# A nanobody against prefoldin subunit 1

The target is prefoldin subunit 1 from Cucumis.

Target sequence: MAADGGLSTAASPSITMEEQKLEITKQMRSLEVAIAELNHLSSTRAVFQKNGNLFFRTTVQKATTSEQKKLDAARAKLESLNS

Starting nanobody, numbered sequentially along the chain: QVQLVESGGGLVQAGDSLRLACAASGISFSLYLMGWFRQAPGKEREYIARITGLIGVTYYADSVKGRYTISRDNAKNTAYLQMNSLKPEDTANYYCAADKNIVIREGSTDADYWGQGTQVTVSS

Modelled complex:
């Protein structure tokens, strides 16, 4: 009965980490959908991109670059959690 | 170290079908756009098909649309190219590629990682 309360080692970190991985994966799927939709449009076409509760006019090219940057960041974060 | 290893190439007759596979290691496979390219002797490398990692949206070059199907199995870290109704003009070295950038630009042959290639020869 030498097992003391290893609560801190067993209780939370892997569940919290798994929940964080799941949330990042959901974000990445959403970003992939957005970029896939933009890939079907002319790169100079005007679109509205949501930022918070506001929509801003931009181009398809700028919107896809912005979404790709978010995807790159999410991928890097997920890969660091999987290491 | 990232490795992409193509397989399934060979000598076939016109009208035959062939399935290529690309086994990936050293990357988080489901997070990469996978692509197939080909290069015939004396010609520039040509884009054939791409597929996104998580949702699996597919893109095809006009030259192969309707005859080729790209797919992936993320559990096996493998991408596939099903090639139907093969013609002698399809003779080429076929390359698998992986790319973090999923923005599709027509005619682009950019990618982060490339395989060594697998030869497909279609005789008449």
């Amino acid at each position: 009965m030498a097992a003391d309360g290893g609560l801190s080692t067993a209780a939370s970190p892997s569940i919290t980490m798994e929940e964080q991985k799941l949330e990042i994966t959901k974000q990445m799927r959403s970003l992939e959908v957005a970029i896939a939709e933009l890939n079907h449009l002319s790169s100079t076409r005007a679109v509205f991109q949501k930022n918070g509760n506001l929509f801003f006019r931009t181009t398809v090219q700028k919107a896809t670059t912005s979404e790709q940057k978010k995807l790159d960041a999410a991928r890097a974060k997920l890969e660091s959690l999987n290491s | 170290q990232v490795q992409l290893v193509e397989s399934g190439g060979g000598l076939v007759q016109a009208g035959d079908s062939l399935r290529l596979a690309c086994a990936a290691s050293g990357i988080s496979f489901s997070l990469y756009l996978m692509g197939w390219f080909r290069q015939a002797p004396g010609k520039e490398r040509e884009y054939i098909a791409r597929i996104t990692g998580l949702i699996g949206v597919t893109y095809y070059a006009d030259s192969v649309k309707g005859r080729y199907t790209i797919s992936r199995d993320n559990a096996k870290n493998t991408a596939y190219l099903q090639m139907n109704s093969l013609k002698p003009e399809d003779t080429a070295n076929y390359y698998c590629a992986a790319d973090k950038n999923i923005v599709i630009r027509e005619g682009s042959t950019d990618a982060d990682y490339w395989g060594q290639g697998t030869q497909v020869t279609v005789s008449s």

All structures and binding outcomes here are computed predictions, not experimental measurements.

## 1. I102F

For the nanobody mutation I102F, the model predicts greatly impaired binding. In CDR3, I102 packs against target E32, I35 and L71, while its backbone hydrogen-bonds to target N39 and Q68. Phenylalanine keeps the position hydrophobic, yet the variant has no reliable pose, leaving the cause unclear. The starting design remains the reference, the best design so far.

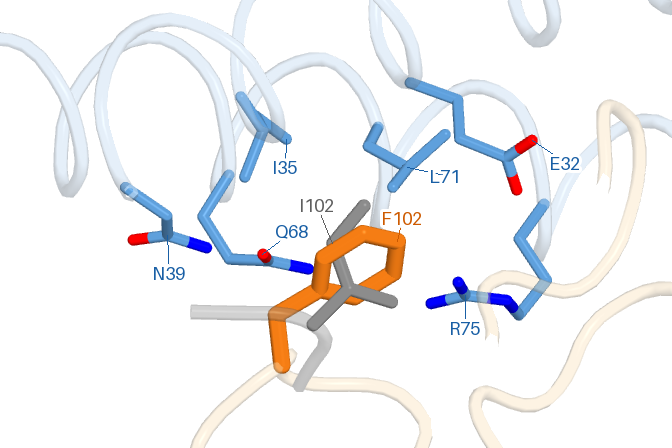
I102F near target E32, I35 and L71, with the old side chain gray, the new one orange and target residues blue. Only one of the repeated predictions is pictured each time, with dashes for its possible hydrogen bonds; only those that persist from model to model count as bonds in the text.

## 2. L54V and Y59F

With L54V and Y59F, predicted binding drops sharply. In CDR2, L54 lies against target M28, R29 and E32, and Y59 hydrogen-bonds to target N39. Valine has less reach, and phenylalanine lacks the hydroxyl. Either loss could matter, but no dependable complex emerges, and both mutations are discarded.

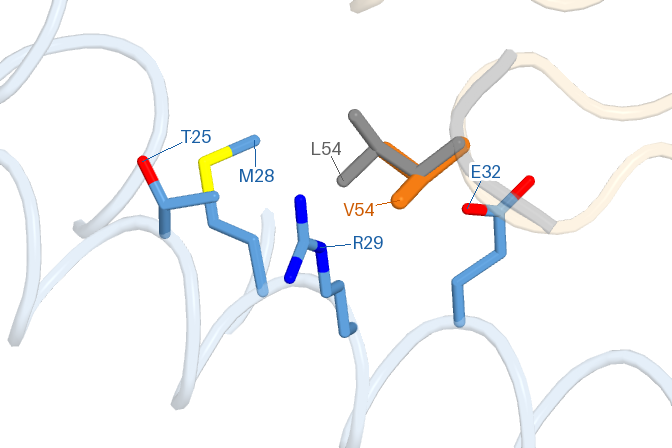
L54V beside target M28, R29 and E32.

## 3. V103I

V103I improves predicted affinity. This CDR3 position packs against target T64 and Q68 both before and after. Isoleucine keeps valine's β-branching and adds one carbon, which may fill the same space more snugly. The variant becomes the reference.

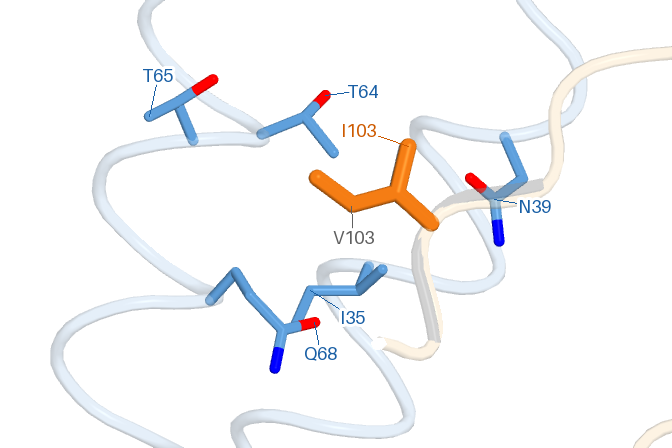
V103I beside target T64 and Q68.

## 4. I55R and I103H

Compared with the reference, I55R with I103H is predicted to reduce affinity greatly. I55 in CDR2 rests on target R29, E32 and V33, where arginine could meet repulsion from R29 as well as attraction to E32. Histidine puts a polar ring where I103 meets target T64 and Q68. No convincing pose separates the effects, and neither mutation is kept.

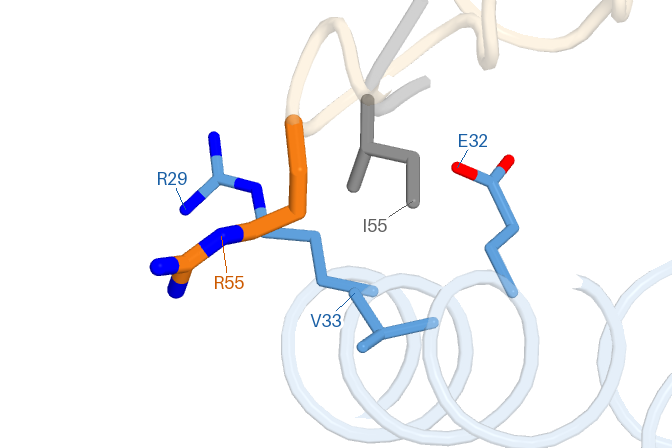
I55R beside target R29, E32 and V33.

## 5. L54F

With L54F applied, binding is expected to be weaker. The ring keeps leucine's packing partners and reaches target T25, but the backbone hydrogen bond to target R29 disappears. Nanobody T52 and Y59 gain contacts with target E32 and A36, respectively, while nanobody S28 loses its packing on target E79. The larger residue may shift how the nanobody sits, so leucine stays.

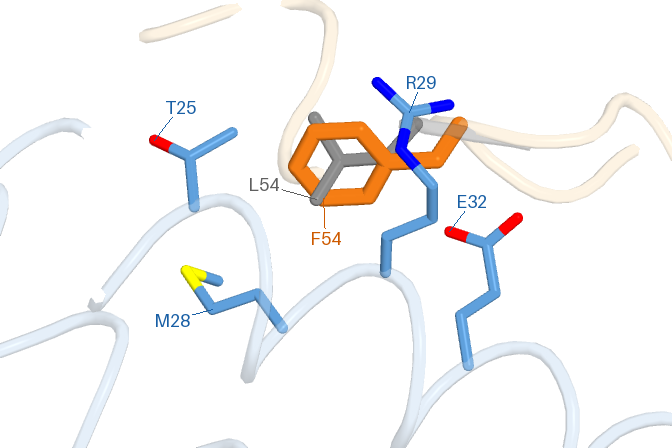
L54F beside target T25, M28, R29 and E32.

## 6. I103Y and I104V

The model returns severely impaired binding for I103Y with I104V. Y103 still touches target T64 and extends to Q61, but trades packing on Q68 for a backbone hydrogen bond. V104, also in CDR3, retains isoleucine's packing and backbone bond with target N39, while nanobody S28 loses its packing on target E79. The larger contact change is at 103, suggesting an awkward fit for the ring without proving it. The pair is dropped.

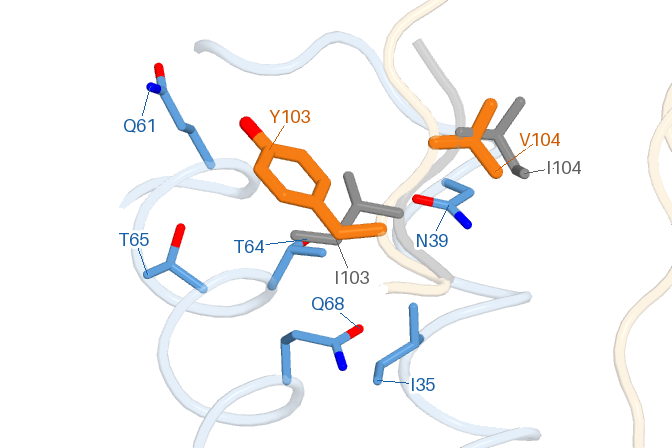
I103Y and I104V near target N39, Q61, T64 and Q68.

## 7. G53A and I103Y

When G53A accompanies I103Y, modelled binding falls steeply, with no trustworthy pose. G53 in CDR2 only grazes target E32, but a methyl group could crowd the loop or restrict its backbone. Tyrosine again replaces the compact I103 beside target T64 and Q68. Either may contribute, and the reference stands.

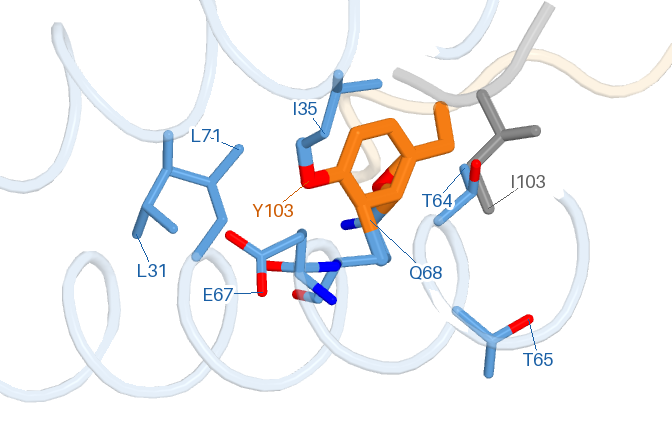
I103Y near target T64, T65 and Q68.

## 8. L54P and Y59R

L54P with Y59R greatly weakens predicted affinity. The backbone of L54 hydrogen-bonds to target R29 and E32, and proline both removes its amide hydrogen and constrains the loop. Arginine replaces the ring against target N39 with a flexible, charged chain. Both are plausible liabilities, though the pose is too uncertain to tell. Neither is retained.

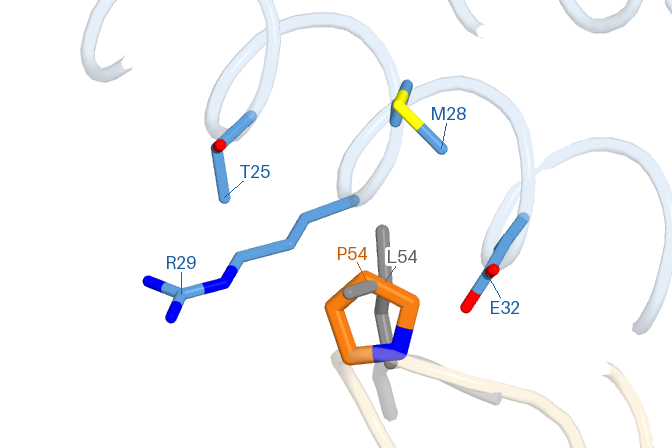
L54P beside target M28, R29 and E32.

## 9. Y59H

Relative to the reference, Y59H is predicted to lower affinity substantially. Tyrosine packs against target N39 and hydrogen-bonds to it, whereas histidine makes no lasting target contact. Nanobody L31 also takes over from S28 in packing against target E79. Histidine can form hydrogen bonds but is probably too short here, and Y59 stays.

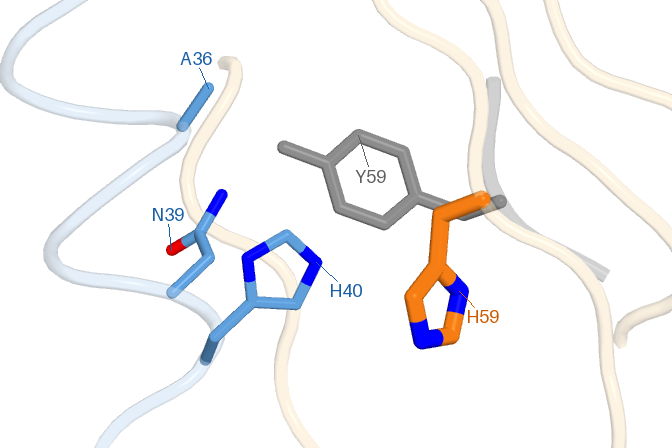
Y59H near target A36, N39 and H40.

## 10. K100D

With K100D in place, binding is expected to be much reduced. K100 in CDR3 packs against target R75, and its backbone hydrogen-bonds to target Q68 and R75. Aspartate might seem a natural partner for arginine, but it lacks lysine's long hydrocarbon stem and brings negative charge near target D72. These explanations are tentative because no reliable pose results. Lysine is kept.

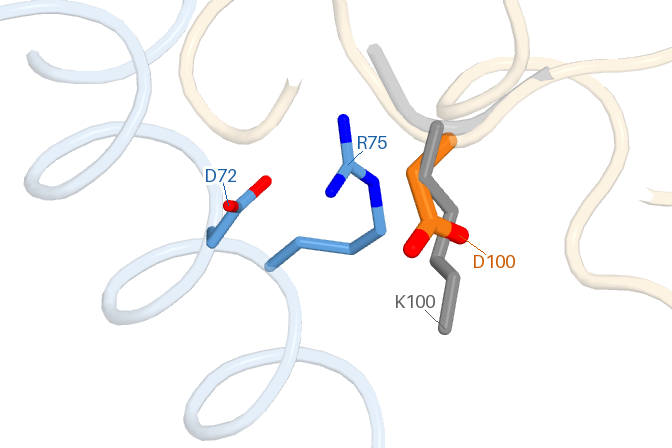
K100D, laid onto the reference pose, near target D72 and R75.

## 11. N101F

The prediction for N101F is strongly impaired binding. N101 in CDR3 packs only against target Q68. A bulky nonpolar ring may suit that polar neighbor poorly or disturb the loop, but the model cannot place the variant with confidence. The mutation is discarded.

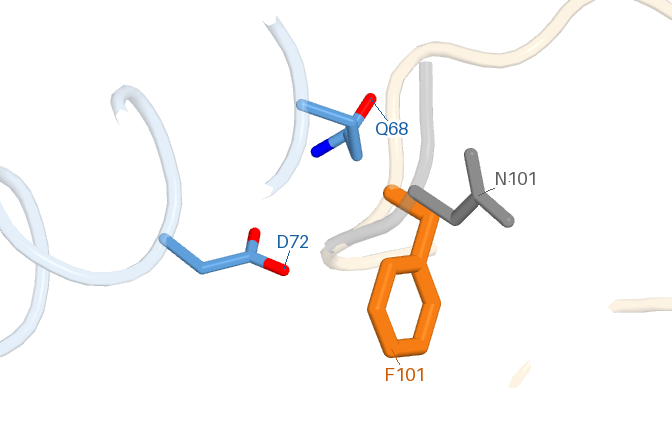
N101F near target Q68 and D72.

## 12. Y32S and I55V

With Y32S and I55V, binding declines in the model. Nanobody Y32, in CDR1, brushes target E79, while serine makes no stable contact. V55 keeps isoleucine's contacts with target R29, E32 and V33. Nanobody Y59 gains packing on target A36, but S28 loses its packing on target E79, and K100 its backbone bond to target Q68. The ring at 32 may support neighboring loops, although its effect is not isolated. The reference is unchanged.

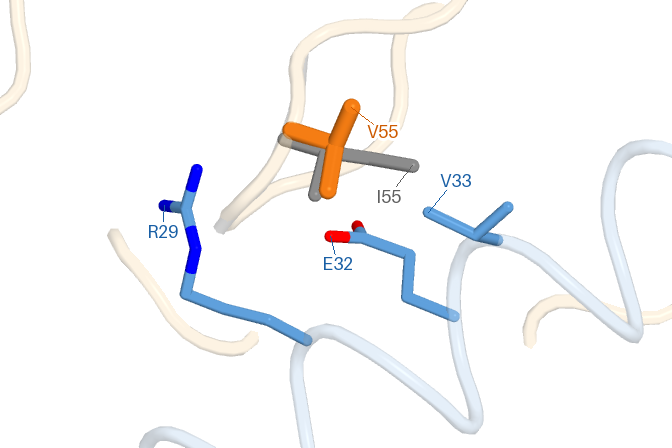
I55V beside target R29, E32 and V33.

## 13. I102Y and I104V

I102Y with I104V raises predicted affinity. Y102 preserves the packing on target E32, I35 and L71 and the backbone bonds to N39 and Q68. V104 keeps its backbone bond to target N39 but no longer packs there. Nanobody Y32 and T52 gain packing on target R75 and E32, respectively, while L54 loses its bond to target R29 and N101 its contact with target Q68.

A ring can evidently fit at 102, despite the result with phenylalanine. The hydroxyl may suit the partly polar surroundings, or the changes at 103 and 104 may help accommodate it; the contacts do not decide this. The pair shares the credit, and the variant becomes the reference.

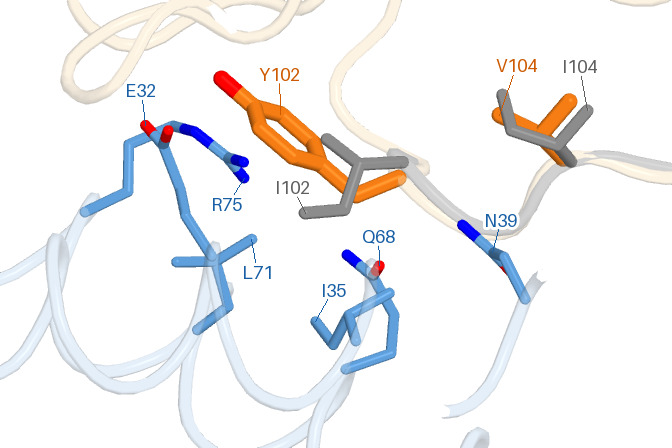
I102Y and I104V near target E32, I35, N39 and L71.

## 14. V57A and T109V

V57A with T109V is predicted to leave affinity about level with the reference. In CDR2, alanine reduces valine's packing on target A36 to a glancing touch, and nanobody T52 stops packing on target E32. Position 109 in CDR3 has no persistent target contact with either residue. The pair is not adopted.

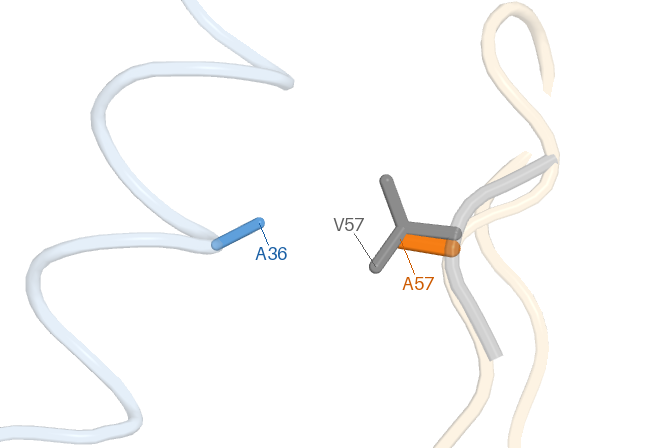
V57A beside target A36.

## 15. V57A

With V57A alone, binding is expected to be roughly maintained. The same contacts fade, at target A36 and between nanobody T52 and target E32, so they appear to contribute little. The reference keeps valine.

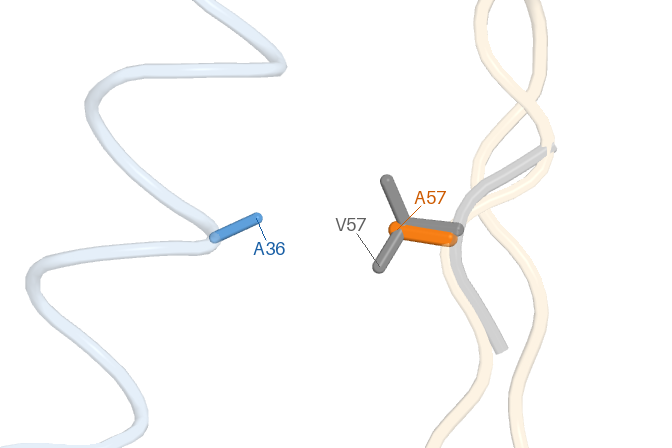
V57A and target A36.

## 16. Y102P and I103Y

The model gives greatly impaired binding for Y102P with I103Y, and no credible pose. Proline removes the ring lying against target E32, I35 and L71, along with the amide hydrogen of a backbone that bonds to target N39 and Q68. Tyrosine at 103 has now appeared in three poorly predicted variants, though never alone. Both mutations are dropped.

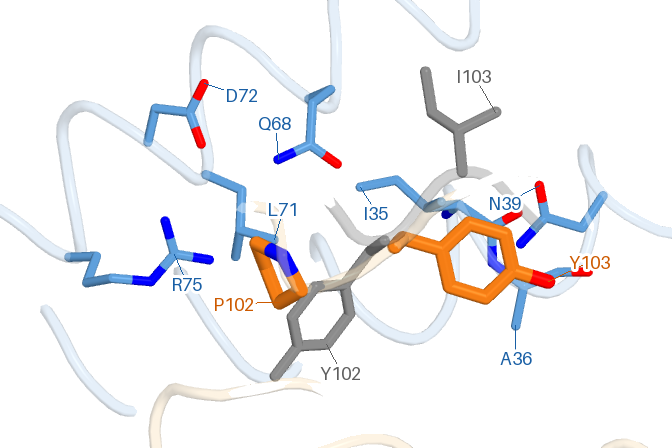
Y102P and I103Y, laid onto the reference pose, near target I35, N39, Q68 and L71.

## 17. T109V

With T109V alone, modelled binding holds about steady. Valine replaces threonine's hydroxyl with a methyl group, and neither residue engages the target consistently, which probably explains the indifference. Threonine stays.

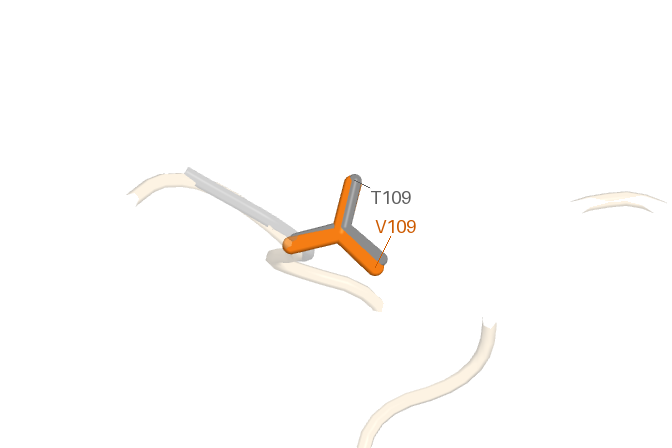
T109V, with no target residue close enough to be drawn.

## What the predictions favor

The best design is variant 13, carrying I102Y, V103I and I104V. It has a confidently modelled interface and is predicted to bind far better than the starting nanobody.

Final sequence: QVQLVESGGGLVQAGDSLRLACAASGISFSLYLMGWFRQAPGKEREYIARITGLIGVTYYADSVKGRYTISRDNAKNTAYLQMNSLKPEDTANYYCAADKNYIVREGSTDADYWGQGTQVTVSS

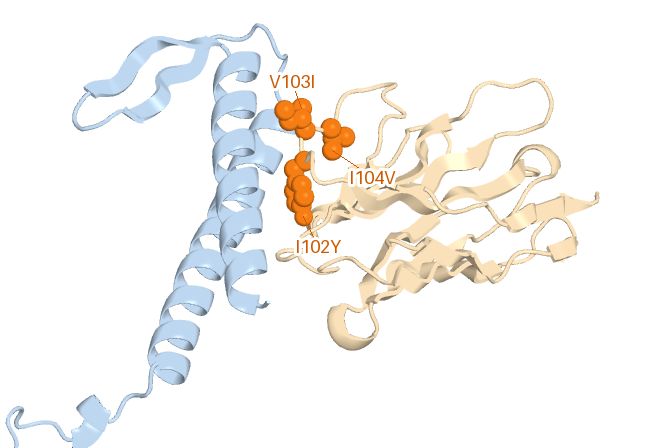
The final complex, with the target pale blue, the nanobody pale orange and the side chains that differ from the start as orange spheres.

Against this helical surface, the predictions favor a CDR3 that combines close packing with backbone hydrogen bonds to target N39, Q68 and R75. The preferred residues are lysine at 100 against target R75, tyrosine at 102 over target E32, I35 and L71, and isoleucine at 103 against target T64 and Q68. Valine at 104 is favored in combination with Y102, and the small, polar N101 is best retained.

In CDR2, they favor the aliphatic L54 and I55 across target M28, R29, E32 and V33, hydrogen bonds to target E32 from T52 and the loop backbone, and the long reach of Y59 to target N39. In CDR1, S28, L31 and Y32 cover the patch around target R75, L78 and E79, although only Y32 is varied. Position 57 tolerates alanine and position 109 valine, without predicted gain.

The clearest substitutions to avoid are phenylalanine at 54 or 101, histidine at 59 and aspartate at 100, along with phenylalanine at 102 in the starting background. Prolines at 54 or 102 and rings at 103 are also disfavored, though only on evidence from paired mutations.